# Side-chain variants of a minibinder against a DUF488 protein

This site on a DUF488 domain-containing protein posed a mixed chemical problem: a binder had to cover aromatic and aliphatic side chains while accommodating the hydroxyl groups and charges of both signs around them. The starting design was a helical minibinder of 67 residues.

Target sequence: MTVRTTYFGGLNSSFEPADGDAVFGVVRYPQDFVERITNRNIPAVAPPEELLNAYKTVQEAAGDNGEPNPAAIAWNSVDFERRYRQHLERAGPQEVIGELTDRARDRDIWLVCWEKDARWCHRRLLADAVVAQLEDVEIVHHPDPSTIPVDTGDDDPDTDDDPDATLTDFAGSEAGGA

Starting binder sequence: MKLYTREEAAKMTIAELMAYFRSLQENGHSMESEYVDGVFDQLFERLTEEQFDDFQEKELKKMDGYQ

Here is the predicted structure of the unmutated complex.
């Protein structure tokens, strides 16, 4: 059995759950579509709001300053891993981990959030917590983090595909909002 | 600012949805806003994976409540 993680943008596209897999959203503020593409969303294992806000503040500041890999800077600067693991030790999250562990005994499960890169997403740490309760269960992150460039602190040439594919530029207000 | 129902947002073009999303963000709406939810319902259904990735990187990750 395998604990799999992915992000909403790739779910049922590049990364398709098999029939019988259990799919769980793990975000604080699920949009309505999340209920249509997951079995359940479980906010109890999303990051605490204070941690999420601290992370996003540092990430945005690092990105505005042109730092390489703003997500990594933010993740390390706010001590995200320790603070999130500490959150998981609370009674509510522990109950969820127990439920996810039970599901993972006889089927693949998917833990799904917004961030494409599992290195900078709580889903990686949650997967670790679930597997720690199990024997002979693997973790697979989709996409594989090793295939994602780590130094893309800017949105310029490497991430600019086709002008038609850049719909966020449509209103002519493009410049990355910077 | 003018706020639109889910049904009204469903009638917008992608360009109109993007402009509306930016306006919502500029006016302090977050991921928990029902109006943001209405925009997402449309964008998630209409954008390709590559277009959604671009939207996430350039716009969405700046919004309050986004992980």
């Amino acid at each position: 059995m395998t604990v799999r993680t992915t992000y909403f943008g790739g779910l049922n596209s590049s990364f398709e759950p098999a029939d019988g897999d259990a799919v769980f959203g793990v975000v604080r503020y699920p949009q309505d579509f999340v209920e249509r593409i997951t079995n359940r969303n479980i906010p109890a294992v999303a990051p605490p709001e204070e941690l999420l806000n601290a992370y996003k503040t540092v990430q945005e500041a690092a990105g505005d300053n042109g730092e390489p890999n703003p997500a990594a800077i933010a993740w390390n600067s706010v001590d995200f891993e320790r603070r999130y693991r500490q959150h998981l030790e609370r009674a509510g999250p522990q109950e969820v981990i127990g439920e996810l562990t039970d599901r993972a005994r006889d089927r693949d499960i998917w833990l799904v959030c917004w961030e494409k890169d599992a290195r900078w997403c709580h889903r990686r740490l949650l997967a670790d917590a679930v597997v720690a309760q199990l024997e002979d269960v693997e973790i697979v992150h989709h996409p594989d983090p090793s295939t994602i460039p780590v130094d893309t602190g800017d949105d310029d040439p490497d991430t600019d595909d086709d002008p038609d594919a850049t719909l966020t530029d449509f209103a002519g207000s493009e410049a990355g909002g910077a | 600012m003018k706020l639109y129902t889910r049904e009204e947002a469903a009638k917008m073009t992608i360009a109109e949805l993007m402009a509306y999303f930016r306006s919502l963000q500029e006016n302090g709406h977050s991921m928990e806003s029902e109006y943001v939810d209405g925009v997402f319902d449309q964008l998630f259904e209409r954008l390709t994976e590559e277009q959604f990735d671009d939207f996430q990187e350039k716009e969405l990750k700046k919004m309050d409540g986004y992980q």

The target presented nonpolar surface at F8, F33, I37 and W114, hydroxyls at Y7, S13 and S14, and charges at D32, R36, K56 and K116. Every structure and outcome here was a computational prediction, not a laboratory measurement. Each candidate was built from and compared with the best design so far, called the reference.

## 1. R22Y and E49D

Computationally, the binder carrying R22Y and E49D bound less favorably than the starting design, which remained the reference. Binder R22 had no stable target contact, whereas E49 hydrogen-bonded to target Y7, S13 and S14. The candidate could not be placed reliably. A shorter aspartate might have fallen short of those partners, but the two mutations' effects were not separated.

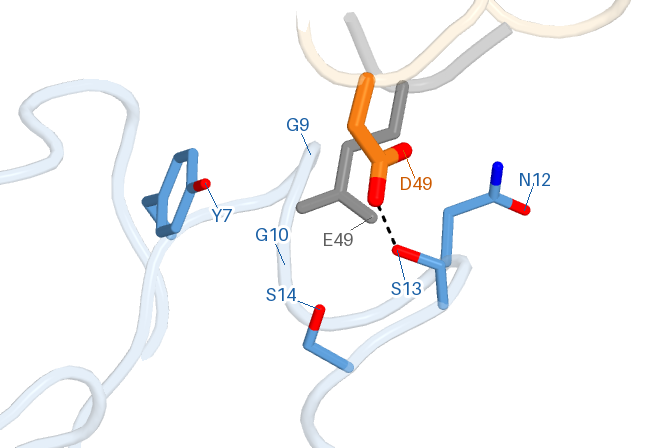
Binder E49D near target Y7, S13 and S14, with the old side chain gray, the new one orange and target residues blue. The close-ups each come from a single predicted structure, whose polar contacts are dashed; only those that persist from model to model count as bonds in the text.

## 2. E49Y

The binder was changed by E49Y alone, and predicted binding was impaired. No dependable pose emerged to compare with the glutamate's hydrogen bonds and its packing against target G9. A bulky, neutral ring probably could not replace a carboxylate among several hydrogen-bond donors. E49 stayed.

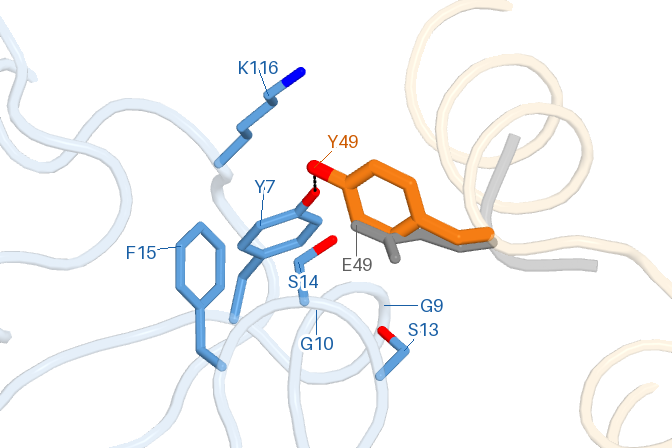
Binder E49Y near target Y7, S13, S14 and K116.

## 3. F44Y

Engineered into the reference, F44Y tightened predicted binding. On binder helix 3, tyrosine kept phenylalanine's packing against target F8, F33 and I37 and added hydrogen bonds to the backbone of F8 and L11. The new hydroxyl may have helped, but the pose also shifted, leaving the cause uncertain. This candidate became the reference.

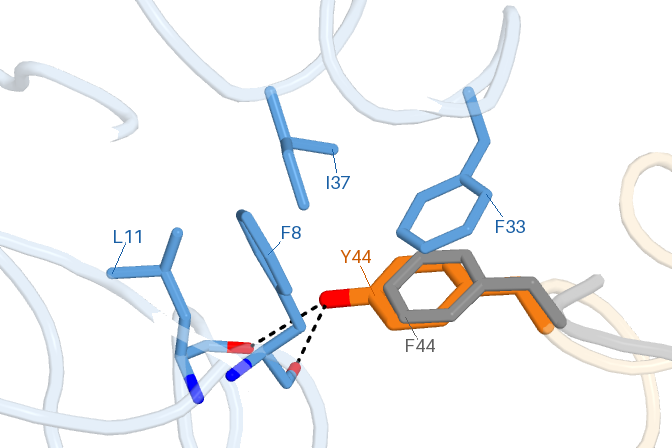
Binder F44Y with target F8, L11, F33 and I37.

## 4. L47Y and K62L

In terms of modelled binding, L47Y with K62L made the binder inferior to the reference. Neither binder L47, in a loop, nor K62, on helix 4, had a persistent target contact in that reference, and the candidate's placement was uncertain. Contacts did not explain the loss, and both mutations were dropped.

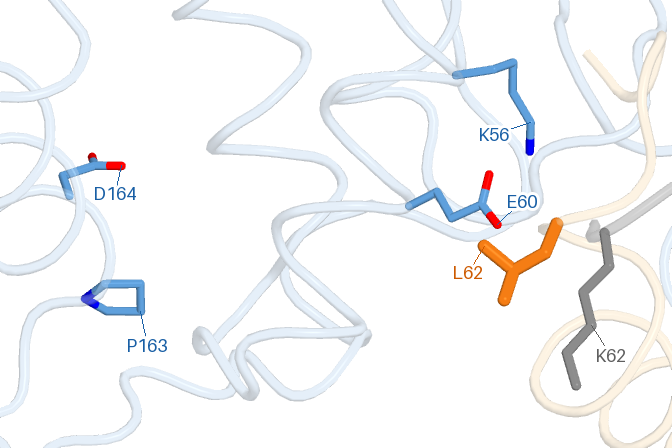
Binder K62L with target K56, E60, P163 and D164.

## 5. Y66F

The binder carrying Y66F was computed to bind comparably to the reference. Both rings at this loop position rested against target W114, and phenylalanine also made a hydrogen bond to target K56 through its backbone. The tyrosine hydroxyl appeared dispensable, but removing it brought no advantage, so Y66 stayed.

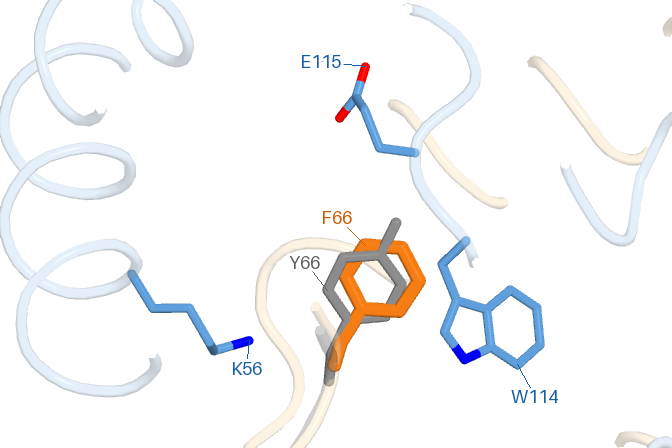
Binder Y66F beside target K56, W114 and E115.

## 6. A15E

Changing the binder by A15E had no net effect on predicted binding. Neither alanine nor glutamate at this helix 2 position engaged the target consistently, so the added charge presumably had little to attract or repel. The reference was unchanged.

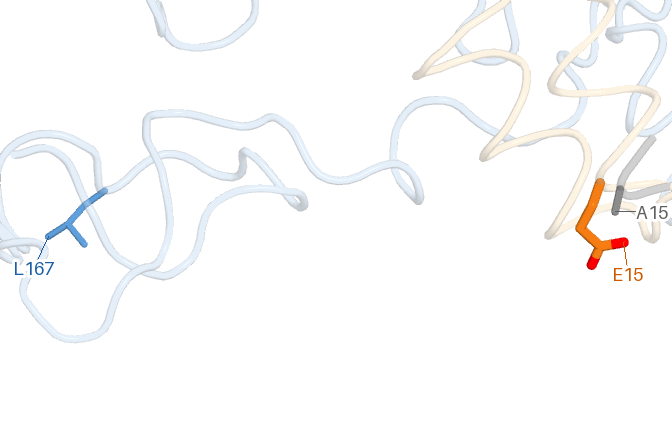
Binder A15E with target L167.

## 7. R22Q

Introduced into the reference, R22Q preserved modelled binding and was not carried forward. Like arginine, glutamine on helix 2 found no lasting partner on the target. This tolerance was consistent with E49D causing the loss in candidate 1, although R22Y was never tested alone.

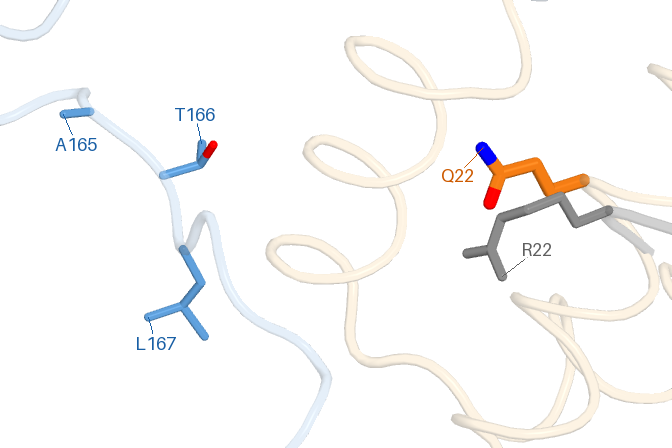
Binder R22Q with target A165, T166 and L167.

## 8. V36I

For predicted binding, V36I left the binder on par with the reference. Valine on helix 3 only grazed target Q31, and isoleucine did the same. The extra carbon apparently covered little useful surface, and V36 was retained.

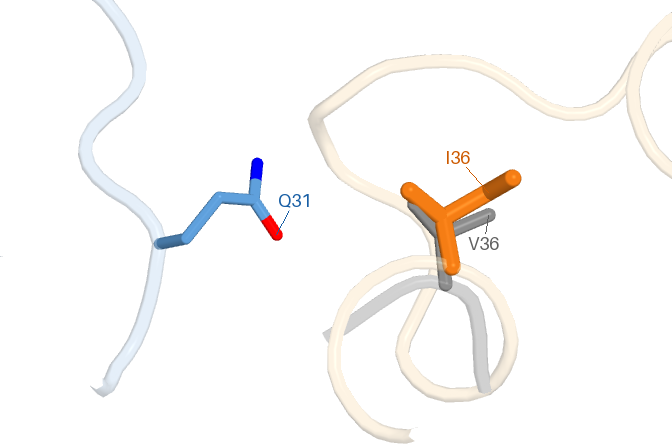
Binder V36I beside target Q31.

## 9. Q67H

Computationally, the Q67H candidate bound about as well as the reference. The binder's terminal glutamine lay against target V27, R28 and L52 and hydrogen-bonded to the R28 backbone. Histidine kept L52 and exchanged the others for target Y55. The trade seemed roughly even, as might suit an adaptable chain end, and Q67 stayed.

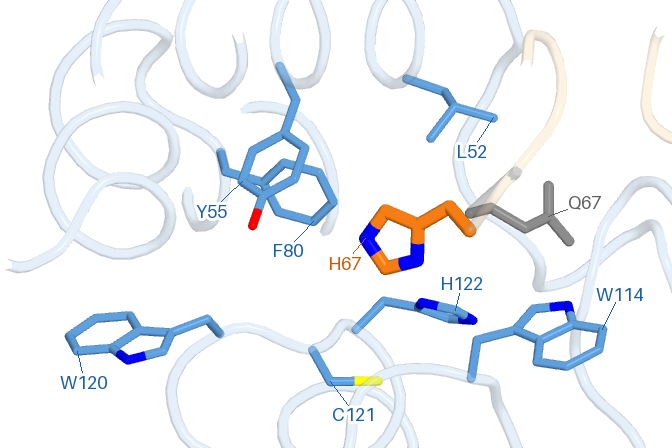
Binder Q67H with target residues including L52, Y55 and W114.

## 10. E50Y and F52D

The binder was changed by E50Y and F52D, and a large impairment of predicted binding followed. On helix 4, E50 had no regular target contact, while F52 packed against target G9 and W114. The candidate yielded no trustworthy pose. Replacing that ring with a carboxylate, which is costly to remove from water, was the likelier cause, though neither mutation was isolated. Both were discarded.

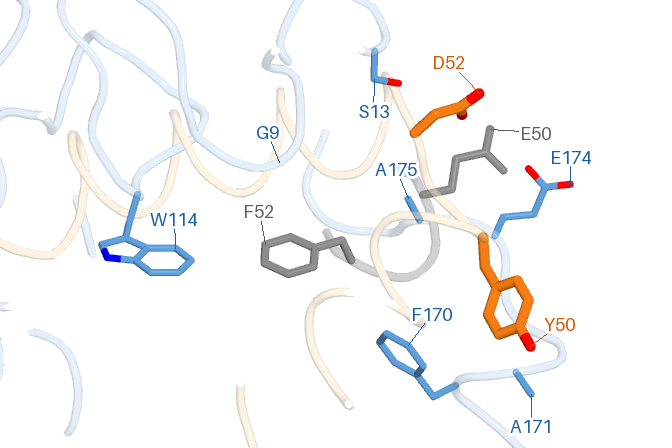
Binder F52D and E50Y laid onto the earlier design's pose, with target residues including G9, S13 and W114.

## 11. F40M

Built into the reference, F40M strengthened computed binding. Methionine on helix 3 touched the same target residues as phenylalanine, namely Q31, F33 and W114, so the partners alone did not explain the gain. A flexible thioether chain may have fitted between them more comfortably than a rigid ring. F40M joined F44Y in the reference.

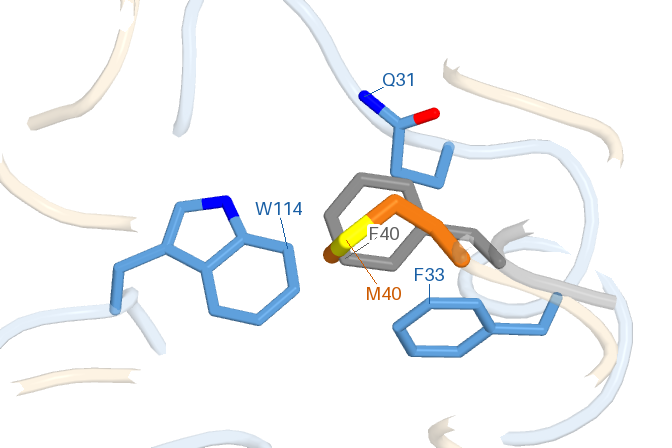
Binder F40M among target Q31, F33 and W114.

## 12. D37K

In predicted binding, D37K made the binder superior to the reference. Binder D37, on helix 3, had contacted target Q31 and D32 and hydrogen-bonded to the D32 backbone, but it also held a negative charge near that residue's carboxylate. Lysine kept only the packing against D32, without a salt bridge, so relief of repulsion was a plausible explanation.

Elsewhere, binder D41 gained a hydrogen bond to the target F33 backbone, while binder E34 brought its own negative charge near D32. D37K was carried forward.

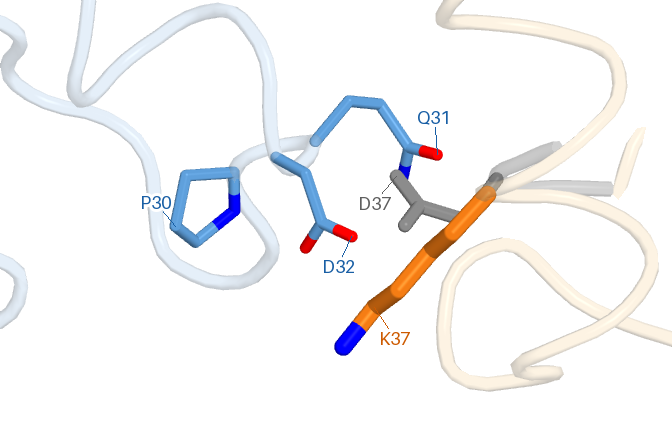
Binder D37K beside target P30, Q31 and D32.

## 13. M18R and Y44F

Computationally, the binder carrying M18R and Y44F bound more favorably than the reference and replaced it. Position 18, on helix 2, made no sustained target contact before or after. Restoring phenylalanine at position 44 kept the packing against target F33 and I37 but gave up both the packing and the hydrogen bond with F8.

These contacts did not account for the gain, and neither mutation could be credited alone. Read alongside candidate 3, the result suggested that the hydroxyl was not essential and that its value might depend on the surrounding sequence and pose.

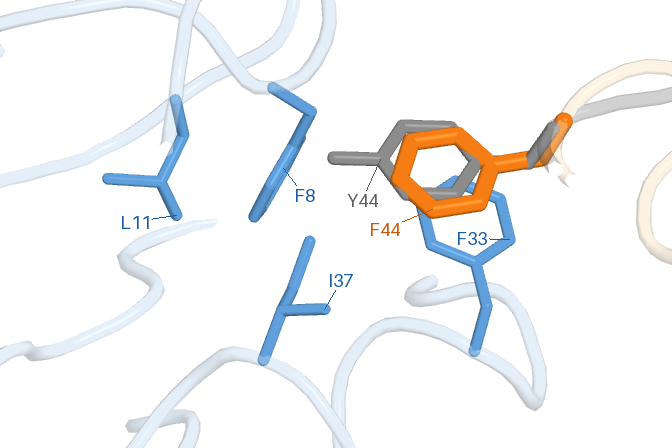
Binder Y44F with target F8, L11, F33 and I37.

## 14. Y66D

Changing the binder by Y66D impaired predicted binding severely. Aspartate kept this position's backbone hydrogen bond to target K56, still touched W114 and even added a salt bridge to K56. However, the backbone of binder M63 lost its hydrogen bond to K56. Since phenylalanine had been tolerated here, a broad aromatic face against W114 was probably worth more than the new charge pair. Y66 was retained.

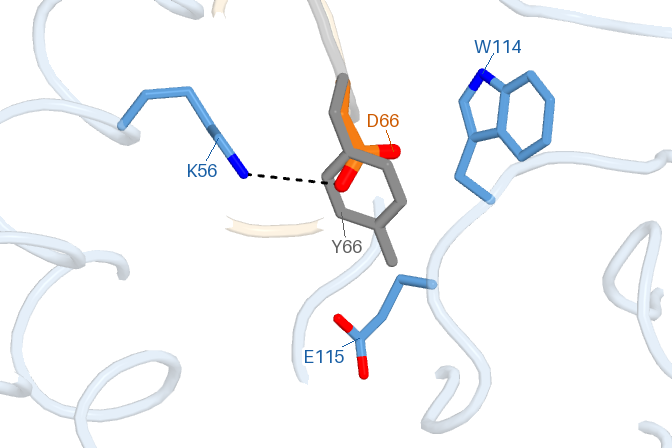
Binder Y66D beside target K56, W114 and E115.

## 15. K37R

Engineered into the reference, K37R left modelled binding about the same. Arginine lay against target D32 as lysine had, and binder E34 was no longer close to that residue's charge. Either basic side chain seemed adequate, consistent with removal of the acid mattering more than the shape of its replacement. K37 stayed.

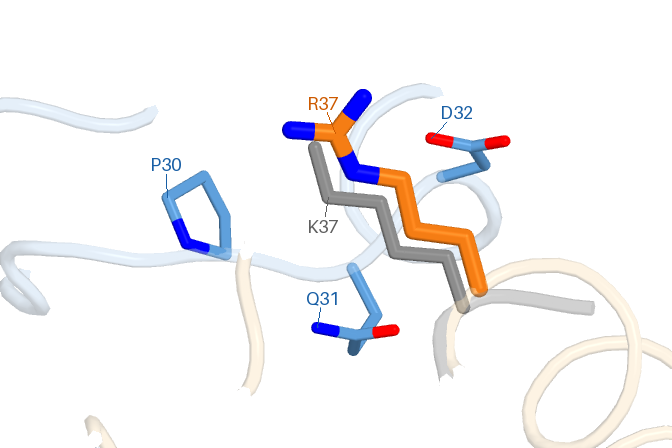
Binder K37R beside target P30, Q31 and D32.

## The final design

Candidate 13 was the best overall, with a confidently modelled interface and far better predicted binding than the start. It carried M18R, D37K and F40M, position 44 having returned to phenylalanine.

Final binder sequence: MKLYTREEAAKMTIAELRAYFRSLQENGHSMESEYVKGVMDQLFERLTEEQFDDFQEKELKKMDGYQ

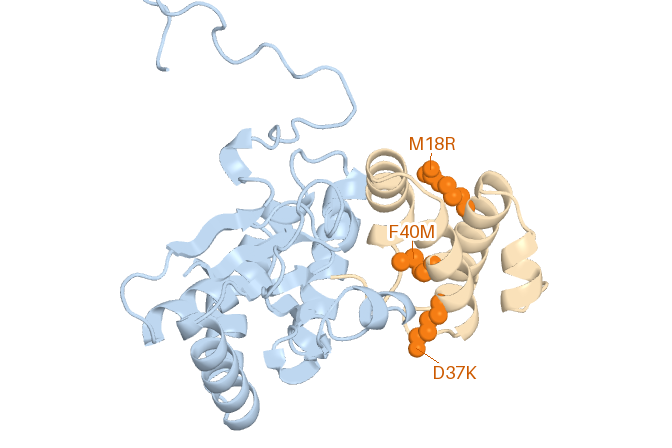
The whole final complex, with the target pale blue, the binder pale orange and side chains that differ from the start as orange spheres.

## What the predictions favored

The predictions favored nonpolar coverage of target F33, I37 and W114. On the binder, this meant methionine over phenylalanine at 40 and aromatic rings at 44, 52 and 66, with M31 and L60 also resting on W114. Beside target D32, position 37 was better served by lysine or arginine than by aspartate.

Around this core, the favored design kept glutamate at 49 for hydrogen bonds to target S13 and S14. Binder R6, D41 and D53 formed salt bridges with target D32, R36 and K116 respectively, although none was varied. Binder positions 15, 22, 36 and 67 tolerated the single mutations tried.

The predictions argued against aspartate at 37 or 66 and tyrosine at 49. Aspartate at 49 or 52 was also suspect, but appeared only in paired mutations. Overall, they favored keeping hydrophobic side chains against target W114 and keeping acid out of the position that packed on D32.